# A nanobody against a Chloroflexota DUF559 protein

The target is a DUF559 domain-containing protein from a Chloroflexota bacterium, and the sequence used may be just one domain of it. The site combines strands and loops near its N terminus with part of a helix.

Target sequence: MWKKTIGLDGEIYDSQSEAKVADWLLGNDIEYVPHKRLPKPSRSICDFYLTEYDLWVEYDGLMEVRADNKLERKKAFYKKHGLKFLIITRDNWQRDLLEQIELRG

Starting nanobody: QVQLQESGGGLVQAGGSLRLSCKASGISGPISAATWYRQAPGKERELVALIDRRGRTETVDSVKGRFTISRDNVQNTVYLEMNNLKPEDTAVYYCNAVSRELVQQYWGQGTQVTVSS

Here is the predicted structure of the unmutated complex.
């Protein structure tokens, strides 16, 4: 029910899964900004922004799939403004992040 | 060796107040963030309140307005002020603290809070 947690970076996350992503990024010395606001005119907040990769990362928790299409609106914003983004899930986040990092290195 | 010591628990009548403390020792820097959990007999451990690196706090609805988490960075101590206690608040209360510098979290041993009617 109540799912918020503290990551090892000392920040509040909406779920343990998001905190695990943050812990992994921190432990691997990957520079990131959690909960970064999207550029105006968007009022949305991105889950993780990977600074060195200029990559906007959204965690899809599945529990919000039927709520308000918030993720689909963010995806549309990223596409419209030419922003590079990645959607991660509980089952694939580490593999998908590694692929982005390795493609750049 | 880093240790967290909870204190301030005990027996109190319904409507009463307690202040729990969680003091970190053996750590070379300040606690970055902390969380209080509680576990009643036969129940799963549940989050009660948390305080992040910037001092922002969150509390669960069942204790909102009654419990307040805070910290003292000089004493490296985290507090849970509990007011208007109810029998359903009876549990062992655990402190979890995070050190961003050490990339680690730590748990205390717990302190018993018992609220009689």
């Amino acid at each position: 029910m109540w799912k918020k947690t503290i990551g090892l970076d000392g920040e509040i996350y909406d779920s343990q899964s998001e905190a695990k992503v943050a812990d992994w990024l921190l432990g691997n010395d990957i520079e990131y900004v959690p909960h970064k606001r999207l550029p105006k005119p968007s009022r949305s907040i991105c889950d993780f922004y990977l600074t060195e990769y200029d990559l906007w990362v959204e965690y899809d928790g599945l529990m919000e799939v039927r709520a308000d299409n918030k993720l689909e609106r963010k995806k549309a914003f990223y596409k419209k403004h030419g922003l590079k983004f990645l959607i991660i899930t509980r089952d694939n986040w580490q593999r998908d992040l590694l692929e982005q990092i390795e493609l750049r290195g | 060796q880093v240790q967290l010591q909870e204190s301030g628990g005990g027996l109190v009548q319904a409507g009463g107040s307690l202040r729990l403390s969680c003091k970190a020792s053996g750590i070379s820097g300040p606690i970055s963030a902390a969380t209080w959990y509680r576990q009643a007999p036969g129940k799963e451990r549940e989050l009660v309140a948390l305080i992040d690196r910037r001092g922002r706090t969150e509390t669960v609805d069942s204790v909102k307005g009654r419990f307040t988490i805070s910290r003292d960075n000089v004493q490296n101590t985290v507090y849970l002020e509990m007011n208007n206690l109810k029998p359903e608040d009876t549990a062992v209360y655990y402190c979890n603290a995070v050190s961003r510098e050490l990339v680690q979290q730590y748990w205390g041993q717990g302190t018993q809070v018992t609220v009689s009617s």

The target offers hydrophobic side chains at Trp2, Ile6, Leu8, Ile12 and the helical Leu26, charges at Lys4, Asp9 and Glu11, and accessible backbone at Gly10. Numbering is sequential along each chain, with no antibody scheme. Here, residues numbered up to 27 belong to the target and higher ones to the binder.

Every structure and outcome reflects a computed view of the interface, not a laboratory measurement. Each mutant is built on and compared with the reference, meaning the best design so far.

## The helix contact and the Glu11 edge

The first mutant changes arginine 54 to glycine in CDR2 and valine 103 to methionine in CDR3. Arg54 forms a salt bridge with target Glu11, while Val103 rests against Leu8 and Leu26. The pair is expected to enhance affinity and becomes the reference.

Gly54 makes no steady contact, and Met103 keeps only Leu26. Binder Leu50 also leaves Ile12, and Arg53 loses its Glu11 salt bridge and its hydrogen bond to the Asp9 backbone. These losses do not explain the gain, and neither change can be credited alone.

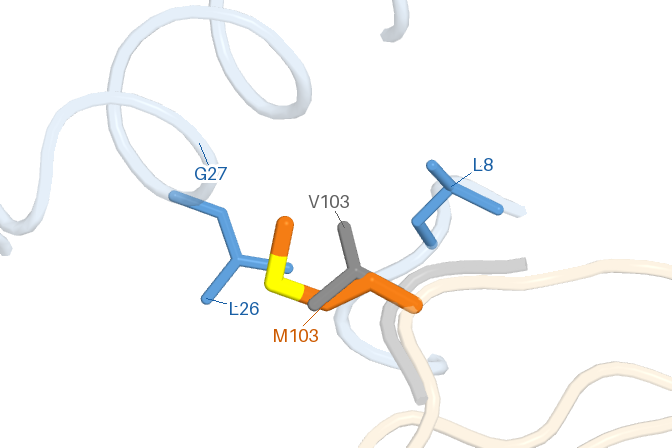
Valine 103 to methionine near Leu8, Leu26 and Gly27, with the old side chain gray, the new one orange and target residues blue. The close-ups each come from a single predicted structure, whose polar contacts are dashed; only those that persist from model to model count as bonds in the text.

Next come serine 32 to aspartate in CDR1, serine 99 to aspartate in CDR3, and methionine 103 to valine. Ser32 has no steady partner, Ser99 grazes target Leu8, and Met103 lies on Leu26. This is a poorer predicted binder, so the reference stands.

Val103 regains Leu8, and binder Leu50, Arg100 and Gln105 add packing, but Glu58 loses its salt bridge to Lys4. The aspartates gain no partners, so the cost of desolvating them may offset the extra packing.

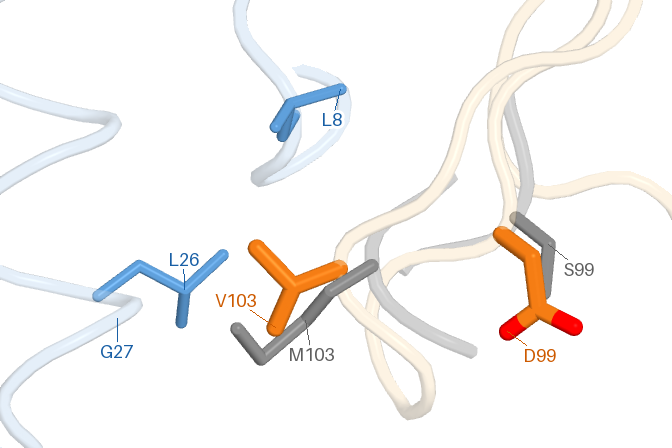
Methionine 103 to valine and serine 99 to aspartate, with target Leu8, Leu26 and Gly27.

## The strands and loop around Gly10

Arginine 53 to glutamine is paired with valine 98 to tyrosine. Arg53 lies against target Gly10, joined by a backbone-to-backbone hydrogen bond, and Val98 in CDR3 covers Ile6 and Leu8. The calculation strongly disfavors the pair. It yields no reliable complex to inspect, though a tyrosine ring may well be too large for the space valine fills.

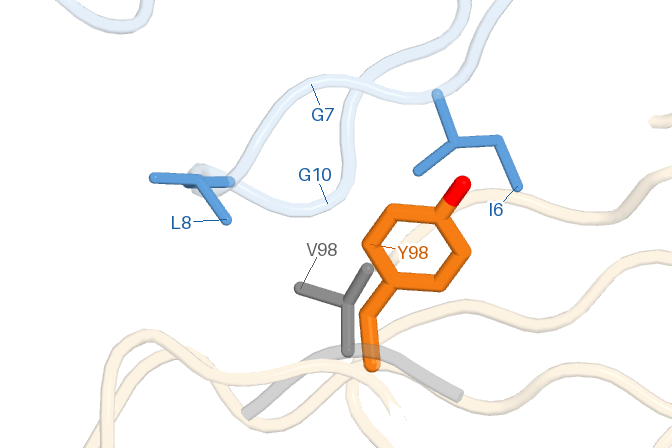
Valine 98 to tyrosine beside target Ile6, Gly7, Leu8 and Gly10.

Another mutant takes arginine 56 to proline and arginine 100 to glutamate. In the reference, Arg56 of CDR2 contacts target Ile12 and sits near the like-charged Lys4, while Arg100 of CDR3 leans on Asp9. The result is a large predicted loss, with the binder's placement uncertain. Proline could distort CDR2, and glutamate could repel Asp9.

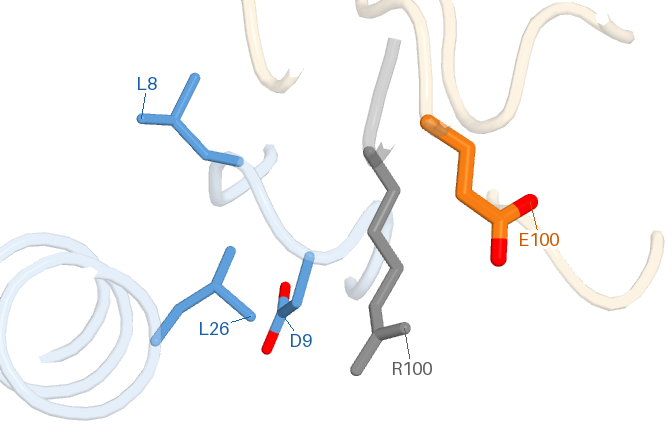
Arginine 100 to glutamate, overlaid on the reference pose near target Leu8, Asp9 and Leu26.

Serine 32 to aspartate now comes with alanine 33 to glycine and aspartate 52 to serine. Ser32 lacks a steady contact, its CDR1 neighbor Ala33 meets target Ile6 and Gly10, and Asp52 in CDR2 touches Ile12 close to the negative Glu11. The calculation favors this mutant, and all three changes pass into the reference.

Ser52 keeps Ile12, while Asp32 brushes Gly10 and Gly33 only skims Ile6 and Gly10. Elsewhere, binder Arg56 gains a salt bridge to Glu11, Leu50 reaches Ile12, and Arg100 reaches Leu26. Relief of the repulsion between Asp52 and Glu11 is a plausible cause, although no mutant isolates it.

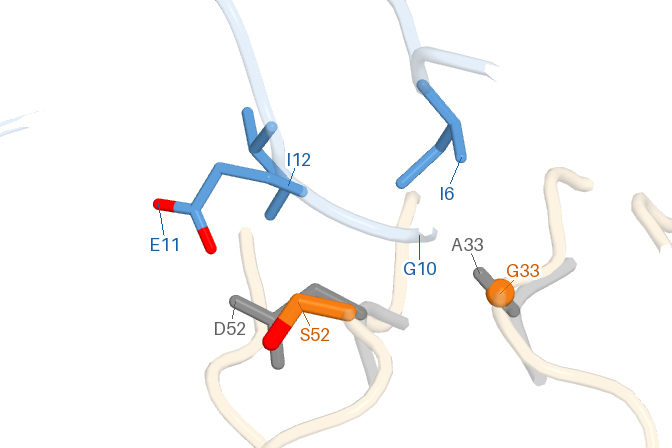
Aspartate 52 to serine and alanine 33 to glycine, with target Ile6, Gly10, Glu11 and Ile12.

On this new reference go aspartate 32 to tyrosine, serine 52 to threonine and valine 98 to leucine. Asp32 grazes target Gly10, Ser52 meets Ile12, and Val98 sits on Ile6 and Leu8. Together they are expected to reduce affinity sharply, and no dependable binding mode emerges. All three add bulk, which suggests crowding without showing where.

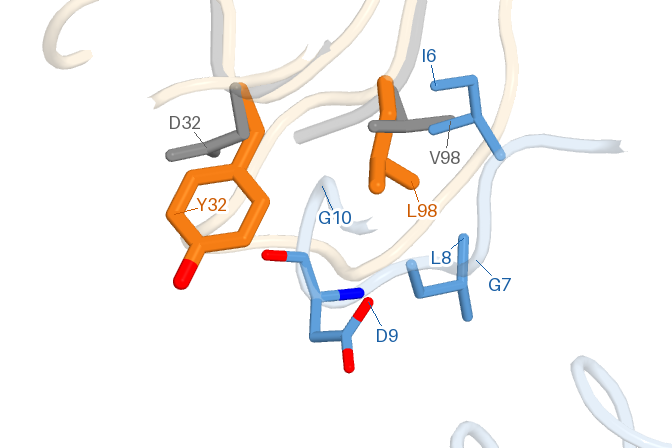
Valine 98 to leucine and aspartate 32 to tyrosine, superposed on the reference pose along target Ile6 to Gly10.

## The rim near Leu8

Glycine 29 to phenylalanine in CDR1 accompanies glutamine 104 to arginine in CDR3. Gly29 has no steady target contact, and Gln104 just reaches Leu8. Predicted affinity is essentially unchanged, and the reference is kept. Phe29 finds no partner and Arg104 still only brushes Leu8, so both probably point largely into solvent.

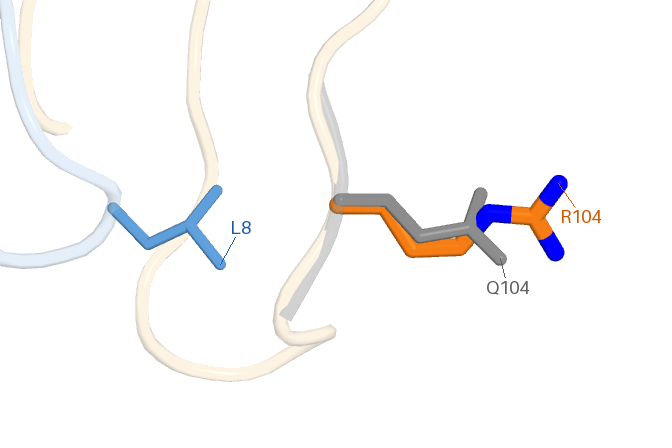
Glutamine 104 to arginine next to target Leu8.

## The CDR2 face over Lys4, Glu11 and Ile12

The next changes are aspartate 32 to asparagine, serine 52 to tryptophan and arginine 56 to glutamate. Asp32 lightly touches target Gly10, Ser52 and Arg56 both lie on Ile12, and Arg56 pairs with Glu11. The mutant is a far poorer predicted binder and cannot be placed with confidence. Tryptophan may not fit over Ile12, and glutamate would replace an attraction to Glu11 with repulsion.

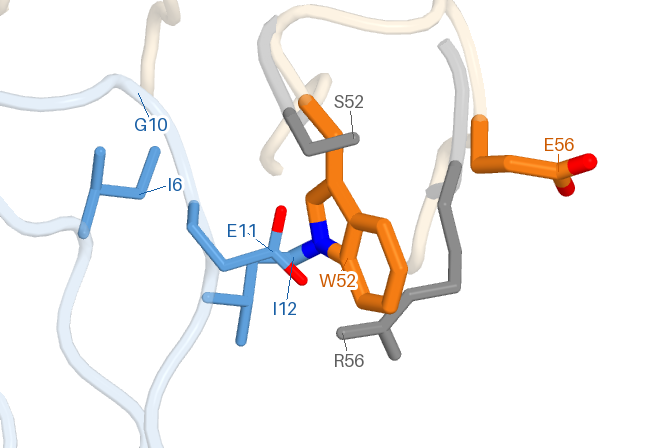
Serine 52 to tryptophan and arginine 56 to glutamate, with target Ile6, Gly10, Glu11 and Ile12.

Leucine 50 to arginine is combined with glutamate 58 to arginine. Leu50 spans target Lys4, Thr5, Ile6 and Ile12, while Glu58 contacts Ile12 and forms a salt bridge with Lys4. A large predicted loss follows, leaving no trustworthy pose. Arg50 would probably bury a charge on a hydrophobic patch, and Arg58 would face the positive Lys4.

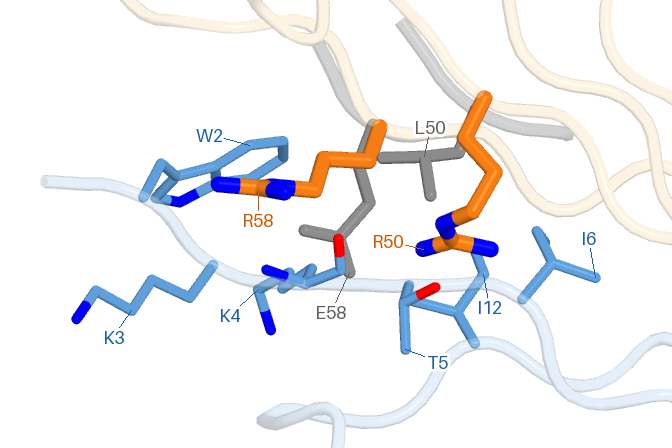
Leucine 50 to arginine and glutamate 58 to arginine, laid onto the reference pose by target Trp2, Lys4, Ile6 and Ile12.

Also in CDR2, a mutant changes isoleucine 51 to valine, arginine 53 to serine and glutamate 58 to aspartate. Ile51 skims target Ile6, Arg53 holds Gly10, and Glu58 engages Lys4 and Ile12. The calculation shows no clear preference, so the changes are not carried forward.

Val51 still skims Ile6, and Ser53 keeps both the packing and the backbone hydrogen bond with Gly10. Asp58 trades Ile12 for Trp2 but retains the Lys4 salt bridge. The backbone at 53 and the charge at 58 seem to matter more than side-chain length.

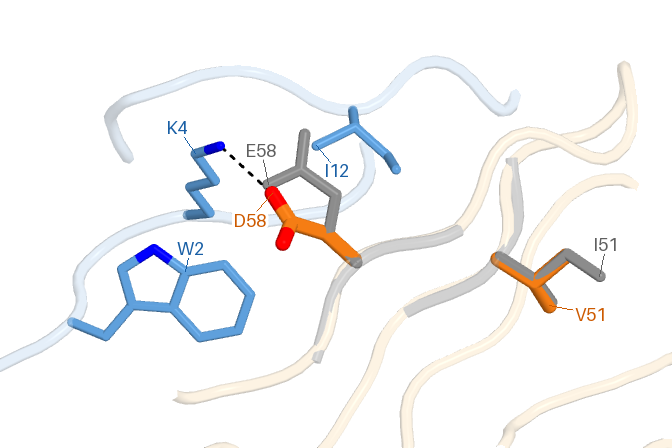
Glutamate 58 to aspartate and isoleucine 51 to valine, with target Trp2, Lys4 and Ile12.

## CDR1 and CDR3 around Ile6 and Asp9

In CDR1, glycine 33 to arginine comes with threonine 35 to isoleucine. Both original residues graze target Ile6, and Gly33 also approaches Gly10. The pair is heavily disfavored by the calculation, which settles on no convincing complex. Position 33 accommodates alanine or glycine, but may lie too near the target for arginine.

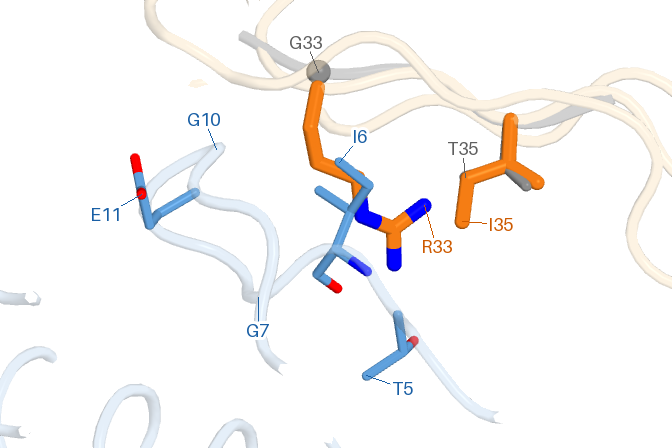
Glycine 33 to arginine and threonine 35 to isoleucine, overlaid on the reference pose near target Ile6, Gly7 and Gly10.

Valine 98 to tyrosine is next tried with arginine 100 to tyrosine. Val98 covers target Ile6 and Leu8, and Arg100 lies across Asp9 and Leu26. Affinity is expected to fall steeply, and the modelled placement is unreliable. Every mutant that enlarges residue 98 fares badly, suggesting a tight fit, though each carries other changes too.

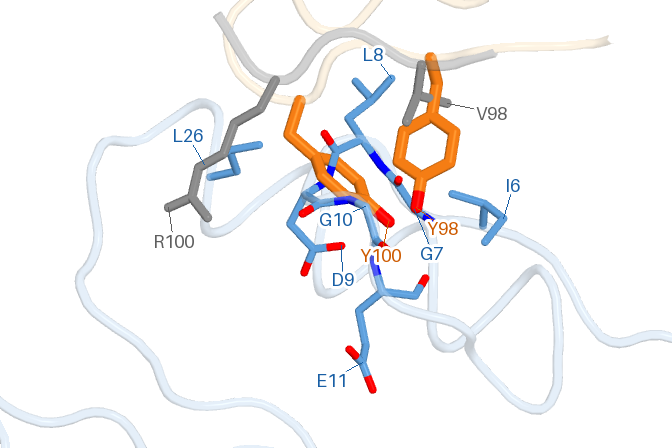
Valine 98 to tyrosine and arginine 100 to tyrosine, set on the reference pose with target Ile6, Leu8, Asp9 and Leu26.

Another pairing is threonine 59 to glutamate with arginine 100 to lysine. Thr59 in CDR2 has no steady partner, whereas Arg100 meets target Asp9 and Leu26. The predicted effect is about neutral, and the reference stays. Glu59 remains unengaged and Lys100 keeps both contacts, so either long, positive side chain appears to serve at 100.

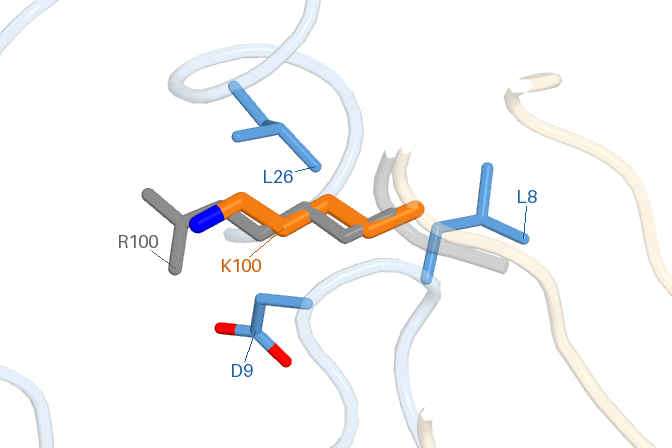
Arginine 100 to lysine beside target Leu8, Asp9 and Leu26.

Back in CDR1, aspartate 32 to leucine joins threonine 35 to arginine. Asp32 and Thr35 make glancing contact with target Gly10 and Ile6, respectively. This is a much poorer predicted binder.

The nanobody shifts, bringing Leu32 onto Leu26 and Arg35 onto Ile6, with a hydrogen bond from Arg35 to the Gly7 backbone. Gly33 and Ser52 gain hydrogen bonds to Leu8 and Glu11, respectively, but Leu50 leaves Lys4 and Thr5, and Ser52 moves from Ile12 to Gly10. The new bonds apparently do not repay the disturbed CDR2 packing.

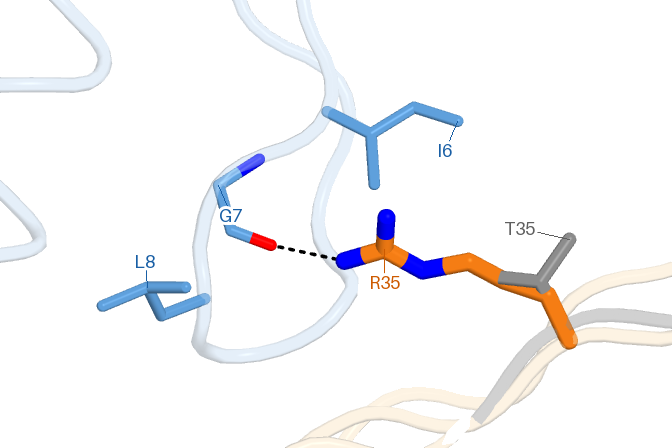
Threonine 35 to arginine near target Ile6, Gly7 and Leu8, with the reference laid onto the mutant's pose.

## The Lys4 and Leu26 flanks

Glutamate 58 to alanine is combined with methionine 103 to isoleucine. Glu58 pairs with target Lys4 and touches Ile12, while Met103 in this reference covers both Leu8 and Leu26. The outcome is a predicted loss.

Ala58 contacts only Trp2, Ile103 keeps only Leu26, and binder Arg56 comes off Ile12. The missing salt bridge is a likely contributor, since the mutant with aspartate at 58 holds level, but reduced packing at 103 may share the blame.

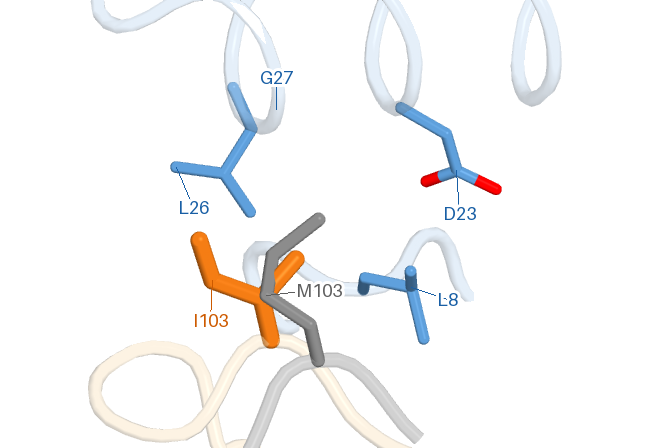
Methionine 103 to isoleucine, with target Leu8, Asp23, Leu26 and Gly27.

A further mutant changes threonine 35 to isoleucine, serine 99 to lysine and arginine 100 to aspartate. Thr35 brushes target Ile6, Ser99 brushes Leu8, and Arg100 rests on Asp9 and Leu26. The calculation strongly disfavors the set and gives no credible arrangement. Like glutamate, aspartate at 100 may repel Asp9, although Ile35 also appears in another strongly disfavored mutant.

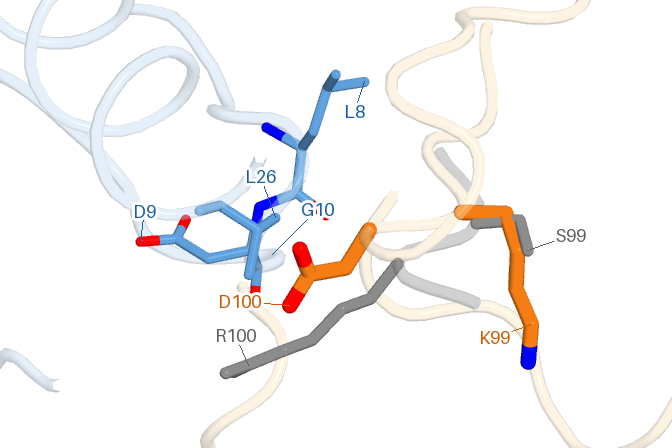
Arginine 100 to aspartate and serine 99 to lysine, superposed on the reference pose by target Leu8, Asp9, Gly10 and Leu26.

## The whole interface

The best design carries serine 32 to aspartate, alanine 33 to glycine, aspartate 52 to serine, arginine 54 to glycine and valine 103 to methionine. It is a far better predicted binder than the starting nanobody, with an interface modelled at moderate confidence.

Final sequence: QVQLQESGGGLVQAGGSLRLSCKASGISGPIDGATWYRQAPGKERELVALISRGGRTETVDSVKGRFTISRDNVQNTVYLEMNNLKPEDTAVYYCNAVSRELMQQYWGQGTQVTVSS

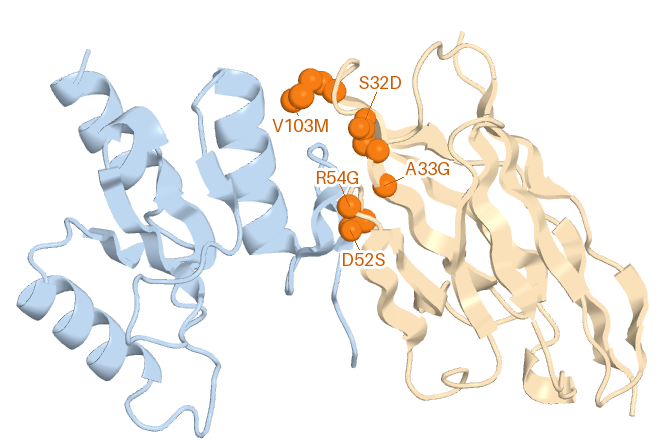
The final complex, with the target pale blue, the binder pale orange and side chains that differ from the start as orange spheres.

The predictions favor a close-fitting hydrophobic center, with binder Leu50 over target Ile6 and Ile12 and a compact Val98 on Ile6 and Leu8. On the flanks, framework Leu47 covers Trp2 and Met103 covers Leu8 and Leu26. They also favor complementary charges around this center: an acid at 58 for Lys4, arginine at 56 for Glu11, and arginine or lysine at 100 beside Asp9. Position 53 holds Gly10 through its backbone, with either arginine or serine.

Because the changes come in groups, preferences at single positions remain inferences. With that caution, the predictions favor small, uncharged residues at 33, 35 and 52. They argue against extra bulk there or at 98, a positive charge at 50 or 58, and an acid facing target Asp9 or Glu11.